# A nanobody against the ATP synthase epsilon subunit of Brachyspira

A tyrosine in a loop is the only aromatic residue at this site on the F0F1 ATP synthase epsilon subunit from Brachyspira. The strands near it are largely aliphatic. The structures and outcomes described here are computed predictions, plausible but never measured.

Target: MDHVEIPSHDGYVSIHLDHCPYIVRIGYGELKIYNEDNKLINMYVEDGIAEVTNNVIGILVETALYPKDIDAAILKDEINKLSSQMVINPEEARRNNEKIAKLNKQIEISSK

Starting nanobody: EVQLVESGGGLVQAGGSLRLSCVASGIKVRDYMLAWYRQPPGNERDWVATIYEGLLLYADSVKGRFTVSRDNAKNTLYLQMNSLEPEDTATYYCWDYQNNIWGQGTLVTVSS

In silico complex, binder last:
């Protein structure tokens, strides 16, 4: 394994196994894994922590989905339901927009 | 031909421990992305953990209780399950990401 790109709160973080120890908070998005042959392995992750120690990358997430586990048709239906809701509360509207963004990212990954 | 064979399942009381094994043939566990899934009775198959070289991923639901590992000499993937709860009752499967091959599963029953 060459390196991993992790979807952090502040953008993507590139991690190589020989780094000094540190911790990264995972937001949501595509976890990208590049092997020694530059082959991409990917999955969707959200809500977690990555800890890099002793040439080990330990990742704990609430959700992880491989592309094959994502049913884009179901997610598109959920997006349509959320988009059709009339939401007056600004906080609820922001939460719905974030849900839609997460679902769109999952759909994007399902086609890879 | 790639084959994965799980073993080590059984009946255990809550708070107990089990170690599951997944013996691989046709691949080297050192070089492949391997995962544990579980299927609770009457439910869909859920992701549990993934190992790929120095990368370890865990579902939040097994945080600190489960450890995935491998023995390259025995070509075997392990899942150490501690502090077991009735909610952990399921058939546990190992999965090869690259070849999309599943094992037959091993049943774990956790009694209260």
């Amino acid at each position: 394994m060459d390196h991993v790109e992790i979807p952090s709160h502040d953008g993507y973080v590139s991690i190589h196994l020989d780094h000094c120890p540190y911790i990264v908070r995972i937001g949501y998005g595509e976890l990208k894994i590049y092997n020694e042959d530059n082959k991409l392995i990917n999955m969707y992750v959200e809500d977690g922590i990555a800890e890099v120690t002793n040439n080990v990358i330990g990742i704990l997430v609430e959700t992880a989905l491989y592309p094959k586990d994502i049913d884009a048709a179901i997610l598109k239906d959920e997006i349509n339901k959320l988009s059709s809701q009339m939401v007056i509360n600004p906080e609820e509207a922001r939460r719905n927009n974030e849900k839609i963004a997460k679902l769109n990212k999952q759909i994007e990954i399902s086609s890879k | 031909e790639v084959q994965l064979v799980e073993s080590g399942g059984g009946l255990v009381q809550a708070g107990g421990s089990l170690r599951l094994s997944c013996v691989a043939s046709g691949i080297k566990v050192r070089d492949y992305m391997l995962a544990w899934y579980r299927q609770p009775p009457g439910n869909e198959r859920d992701w549990v953990a993934t190992i790929y070289e120095g990368l370890l991923l865990y579902a939040d639901s097994v945080k600190g209780r489960f450890t995935v590992s491998r023995d390259n000499a025995k070509n075997t993937l392990y899942l150490q399950m501690n502090s077991l709860e009735p909610e952990d009752t399921a058939t546990y499967y190992c999965w090869d990401y690259q070849n999309n091959i599943w094992g037959q599963g091993t049943l774990v029953t956790v009694s209260s």

Numbering runs sequentially along each chain, without an antibody scheme. The binder's CDR2 pairs backbone to backbone with target Ile57, Ile59 and Val61, while side chains from all three CDRs and the framework surround the tyrosine, target Tyr66. Each step modifies the template, meaning the best design so far.

## Step 1: Y52F and E53K

In CDR2, binder Tyr52 touches target Met1, Ile33 and Ile41, and binder Glu53 hydrogen-bonds to that methionine's backbone. When Y52F and E53K are applied, predicted binding weakens. Lys53 gains a salt bridge to target Glu36, but Met1 loses both the ring contact and the hydrogen bond, apparently a poor trade.

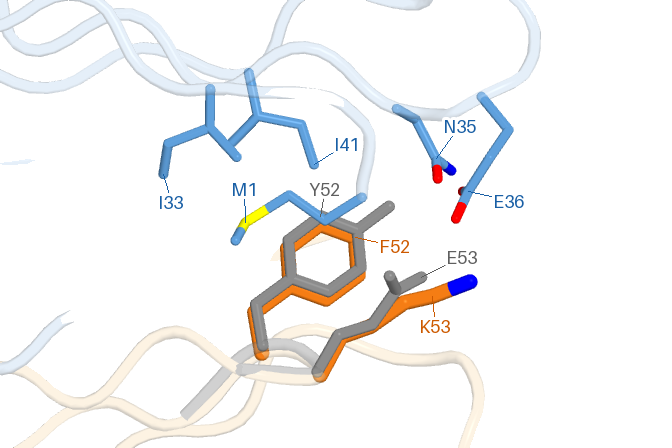
Y52F and E53K, with old side chains gray, new ones orange, and target residues including Met1, Ile33 and Glu36 blue. In every panel, a dashed line is a polar contact in that particular model; the text counts only contacts that most of the models share.

## Step 2: L55I

Binder Leu55, in CDR2, nestles among target Met1, Val4, Ile33, Ile57 and Ile59. Summed up briefly, the prediction for L55I is far worse. Isoleucine misses target Ile59, and binder Tyr52 loses Met1. Branching nearer the backbone probably fits this hydrophobic pocket poorly.

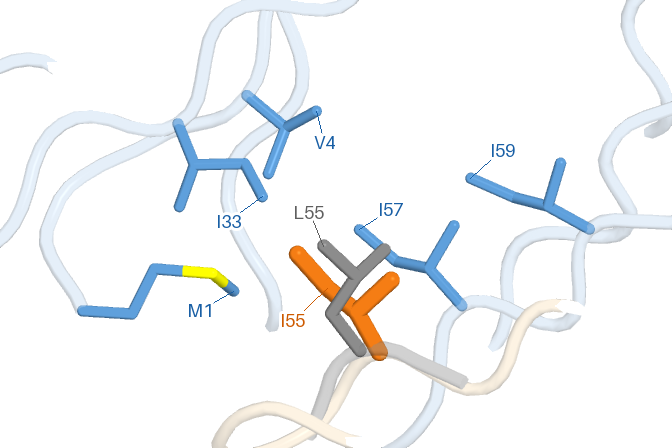
L55I among target Met1, Val4, Ile33, Ile57 and Ile59.

## Step 3: L57V and Y97W

Binder Leu57 (CDR2) rests on target Met43 and Ile59, and binder Tyr97 (CDR3) on target Ile41 and Tyr66. Swapped into the template, L57V and Y97W severely impair modelled binding. No reliable placement of the binder emerges, so neither substitution can be singled out.

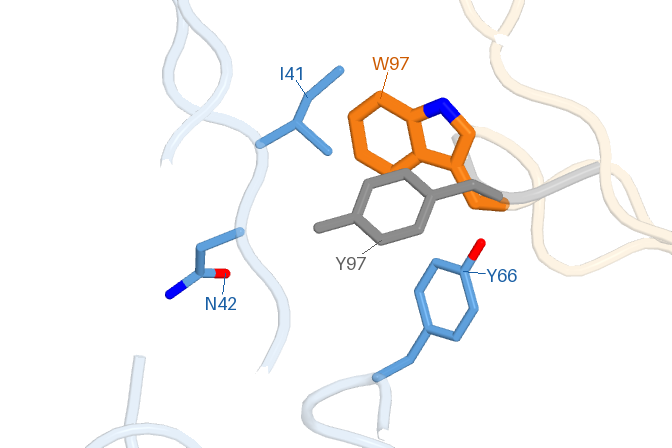
Y97W overlaid on the template's pose, near target Ile41, Asn42 and Tyr66.

## Step 4: L56I

Binder Leu56 touches target Val56 and makes backbone hydrogen bonds to target Ile57 and Ile59. Against the template, the L56I variant's computed binding is about equivalent, and leucine stays. The Val56 contact disappears while the bonds persist, suggesting that the backbone matters most here.

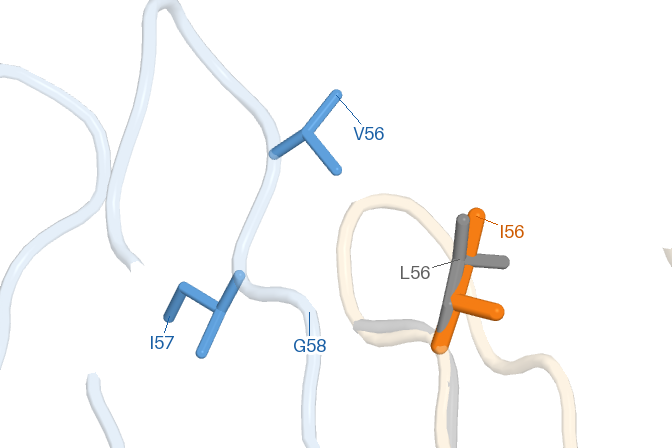
L56I beside target Val56, Ile57 and Gly58.

## Step 5: E53K and L57F

Binder Glu53 bonds to target Met1, while binder Leu57 meets target Met43 and Ile59. With E53K and L57F applied, binding is expected to weaken sharply. Lys53 again trades its hydrogen bond for a salt bridge to target Glu36, and Phe57 adds target Leu31. The lost bond, the ring's bulk or both could be responsible.

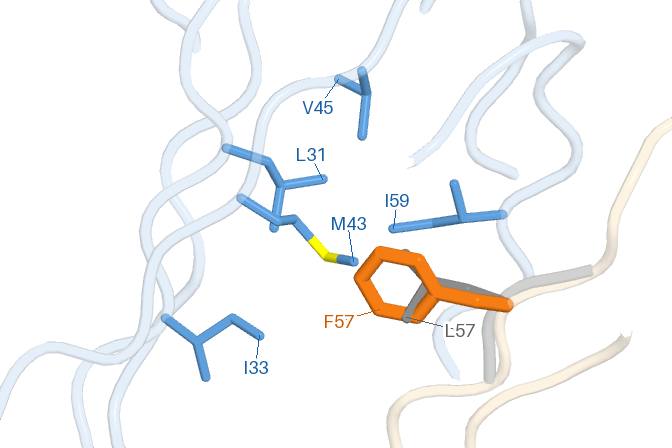
L57F near target Leu31, Met43 and Ile59.

## Step 6: M33N and A59L

Binder Met33 (CDR1) lies against target Ile33, Ile41 and Tyr66, while binder Ala59 (CDR2) grazes target Leu60 and Val61. In a word, the prediction for M33N with A59L is better, and both enter the template.

Asn33 hydrogen-bonds to target Tyr66, whereas Leu59 only brushes target Val61 and Glu62. Binder Ala35 now reaches Tyr66 too, and binder Tyr37 gains a hydrogen bond to target Lys68 and packing against Asp69. A polar partner for the target tyrosine may explain the gain, though neither substitution is tested alone.

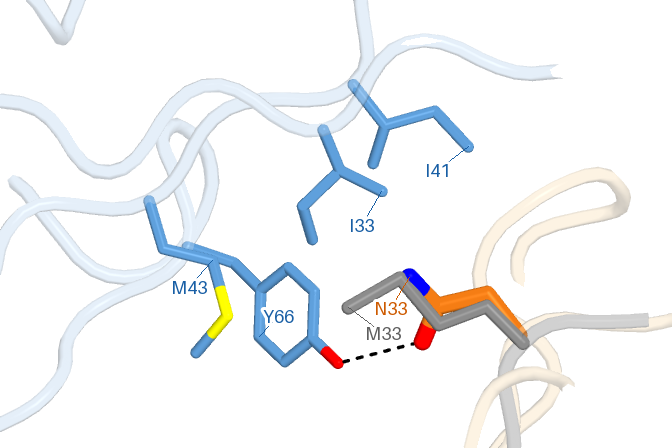
M33N near target Ile33, Ile41, Met43 and Tyr66.

## Step 7: Y58L

Binder Tyr58, in CDR2, pairs with the backbone of target Ile59 and Val61 and leans on Leu60. Swapped into the template, Y58L boosts predicted binding and is kept. Leucine makes the same contacts, so these do not explain the gain. Elsewhere, binder Leu55 picks up target Val4, while binder Ala35 and Asp60 lose target Tyr66 and Glu62, respectively.

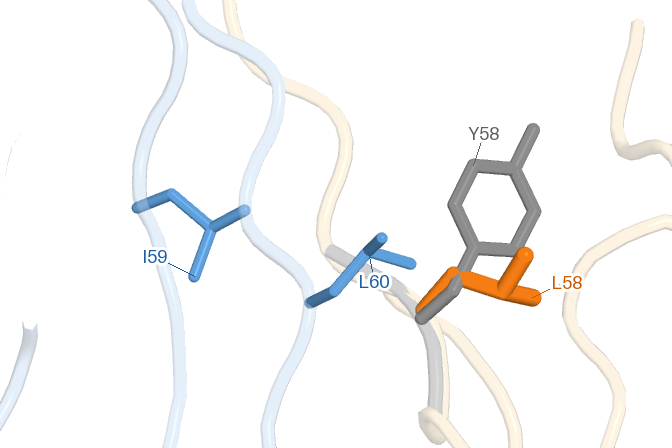
Y58L beside target Ile59 and Leu60.

## Step 8: L56W and L58Y

Binder Leu56 and Leu58 both pair with the target strand, and the latter also touches target Leu60. Compared with the template, the variant carrying L56W and L58Y is predicted to bind worse. Trp56 reaches target Val56 and Gly58, but binder Leu55 loses target Val4 and Ile59, and binder Leu57 loses target Met43. Undoing step 7 may be enough to explain the decline.

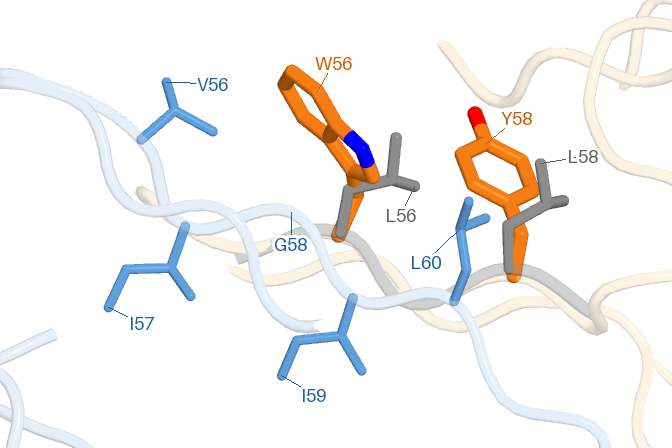
L56W and L58Y along target Val56 through Leu60.

## Step 9: L57F

Binder Leu57 now contacts target Leu31, Met43 and Ile59. When L57F is applied alone, modelled binding weakens. The ring adds target Ile33, but binder Leu55 loses target Ile59, which suggests that extra bulk crowds the neighbouring pocket.

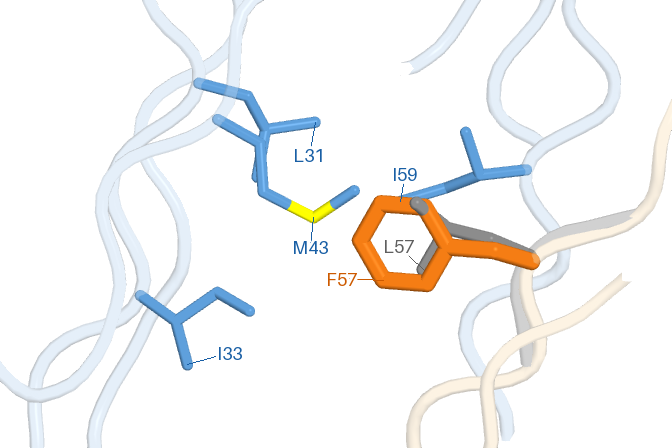
L57F among target Leu31, Ile33, Met43 and Ile59.

## Step 10: L57I and Y97F

Binder Leu57 touches target Leu31, Met43 and Ile59, and binder Tyr97 touches target Ile41 and Tyr66. The one-word forecast for L57I with Y97F is neutral, and the template stands. The new isoleucine gives up Met43, while Phe97 keeps both partners. Neither that methionine contact nor the lost hydroxyl seems essential.

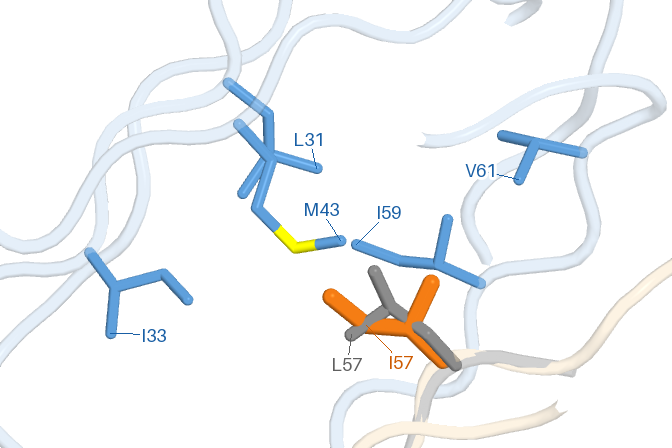
L57I near target Leu31, Met43 and Ile59.

## Step 11: Y52F and L57F

Binder Tyr52 currently meets target Met1, Ile33 and Asn35, and binder Leu57 retains its three hydrophobic partners. Placed in the template, Y52F and L57F greatly impair predicted binding. Phe52 trades Met1 and Asn35 for target Ile41, and Phe57 again adds target Ile33. The drop exceeds that in step 9, so Y52F probably carries its own cost here.

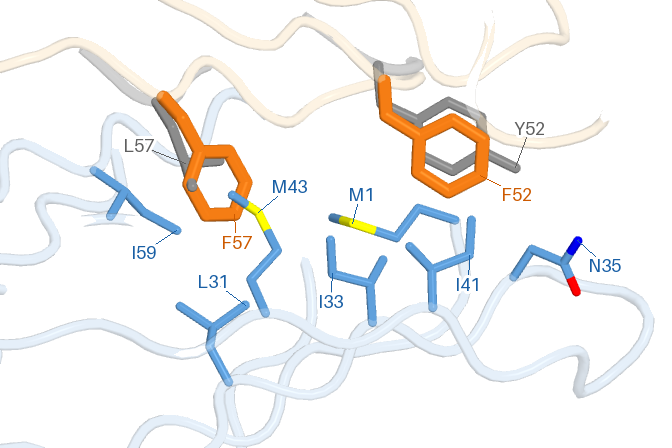
Y52F and L57F with target Met1, Ile33, Asn35, Ile41 and Met43.

## Step 12: L55Y

Binder Leu55 fills the pocket lined by target Met1, Val4, Ile33, Ile57 and Ile59. Set against the template, the L55Y variant's computed binding is far worse. Its position on the target is too uncertain for contacts to be read, but a large ring with a polar tip probably cannot fit.

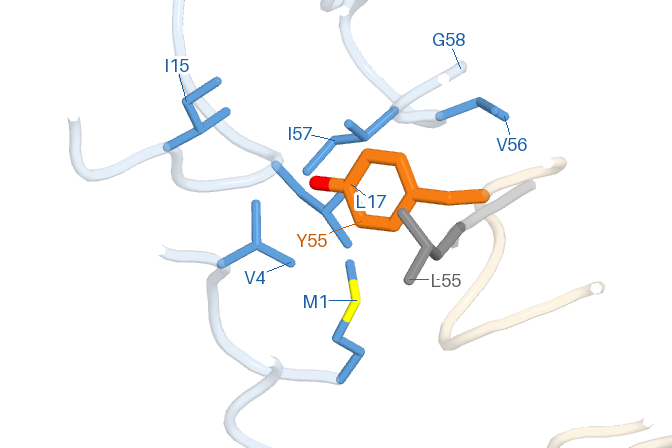
L55Y overlaid on the template's pose, near target Met1, Val4, Leu17 and Ile57.

## Step 13: Y52N and G54S

Binder Tyr52 touches target Met1, Ile33 and Asn35, while binder Gly54 bonds to the backbone of target Ile57. When Y52N and G54S are applied, predicted binding is roughly unchanged, and neither is kept. Asn52 only skims Met1 and Ile33, while Ser54 retains the bond and reaches target Leu17. A gain at one position may offset a loss at the other.

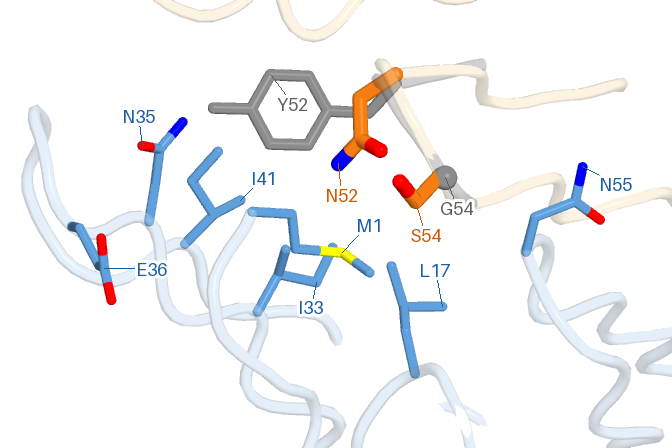
Y52N and G54S near target Met1, Leu17, Ile33 and Asn35.

## Step 14: L57I and Y97Q

Binder Leu57 still sits on target Leu31, Met43 and Ile59, and binder Tyr97 on target Ile41 and Tyr66. In a word, the modelled result of L57I with Y97Q is better, and both join the template.

The new isoleucine keeps only Ile59, while Gln97 keeps both partners. This variant differs from step 10 only at position 97, so glutamine outperforms phenylalanine in this setting. The contacts do not show why, though a flexible amide may suit a partly exposed position.

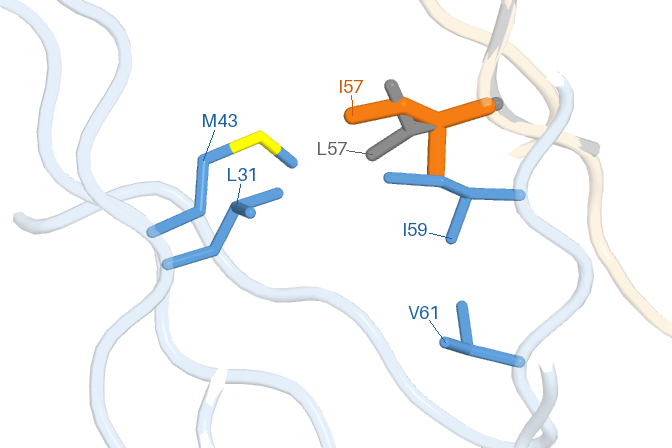
L57I with target Leu31, Met43, Ile59 and Val61.

## Step 15: L58W and Q97L

Binder Leu58 leans on target Leu60, and binder Gln97 on target Ile41 and Tyr66. Swapped into the template, L58W and Q97L strongly impair expected binding. Trp58 adds packing against target Gly58 and Ile59, and Leu97 keeps the same partners. Binder Tyr37 gains target Tyr66, but binder Asn33 loses its hydrogen bond to it, and binder Tyr52 leaves target Ile33 and Ile41. Either substitution might shift the wider interface.

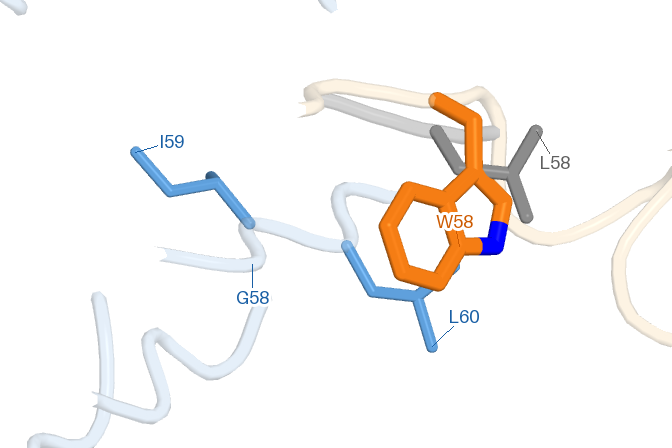
L58W beside target Gly58, Ile59 and Leu60.

## Step 16: T50V and L58F

Binder Thr50, in CDR2, hydrogen-bonds to target Tyr66, while binder Leu58 pairs with the target strand and touches its Leu60. Judged against the template, T50V with L58F is predicted to bind far worse. No dependable structure of the complex results. Valine lacks threonine's bonding hydroxyl and phenylalanine returns a ring to position 58, so both are suspects.

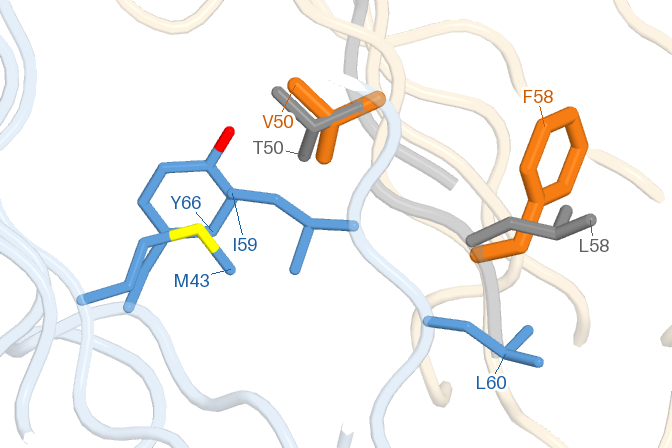
T50V and L58F with target Met43, Ile59, Leu60 and Tyr66.

## Step 17: G54L

Binder Gly54 contributes a backbone hydrogen bond to target Ile57. When G54L is applied, binding is expected to stay about the same, and glycine remains. Leucine keeps the bond and adds target Leu17 and Asn55, so there seems to be room here but little reward for filling it.

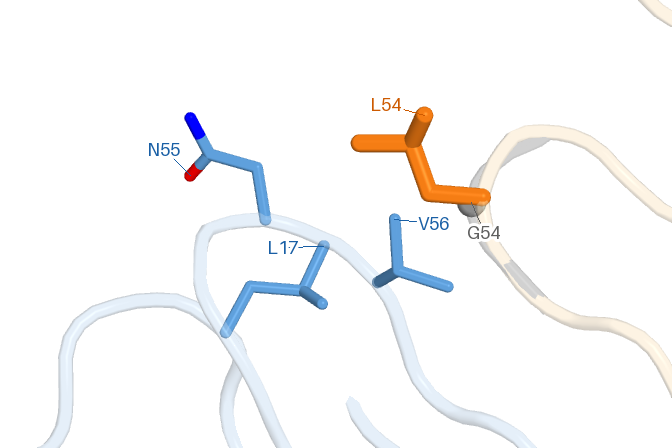
G54L near target Leu17, Asn55 and Val56.

## What this target wants

The best design is the template from step 14, carrying M33N, L57I, Y58L, A59L and Y97Q. It is predicted to bind far better than the start, and its interface is modelled with confidence.

Final nanobody: EVQLVESGGGLVQAGGSLRLSCVASGIKVRDYNLAWYRQPPGNERDWVATIYEGLLILLDSVKGRFTVSRDNAKNTLYLQMNSLEPEDTATYYCWDQQNNIWGQGTLVTVSS

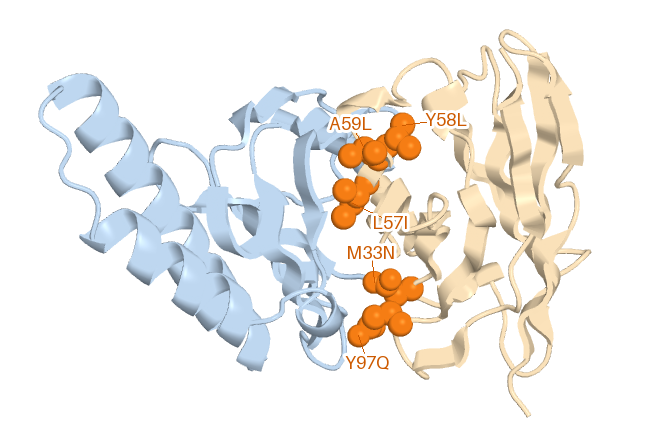
The final complex, with the target pale blue, the binder pale orange and the substituted side chains as orange spheres.

The predictions favor a CDR2 that extends the target's sheet, with binder residues 54, 56 and 58, plus framework Asp60, bonding to the backbone of target Ile57, Ile59 and Val61. Along this binder strand they favor leucine at 55, isoleucine or leucine at 57, and leucine at 58. Position 54 tolerates leucine, and 56 tolerates isoleucine.

Around target Tyr66, the favored design offers hydrogen bonds from Asn33 and Thr50 and packing from Trp47, Trp95 and Gln97. Binder Tyr37 bonds to target Lys68 and Asp69, while binder Tyr52 and Glu53 hold target Met1.

The models argue against isoleucine or tyrosine at binder position 55, phenylalanine at 57 and tyrosine at 58. Other rings at 58, along with Phe52, Lys53 and Val50, also look risky, though they appear only in paired substitutions. Added contacts from a bulkier side chain are a poor guide here, since they often come with the loss of contacts nearby.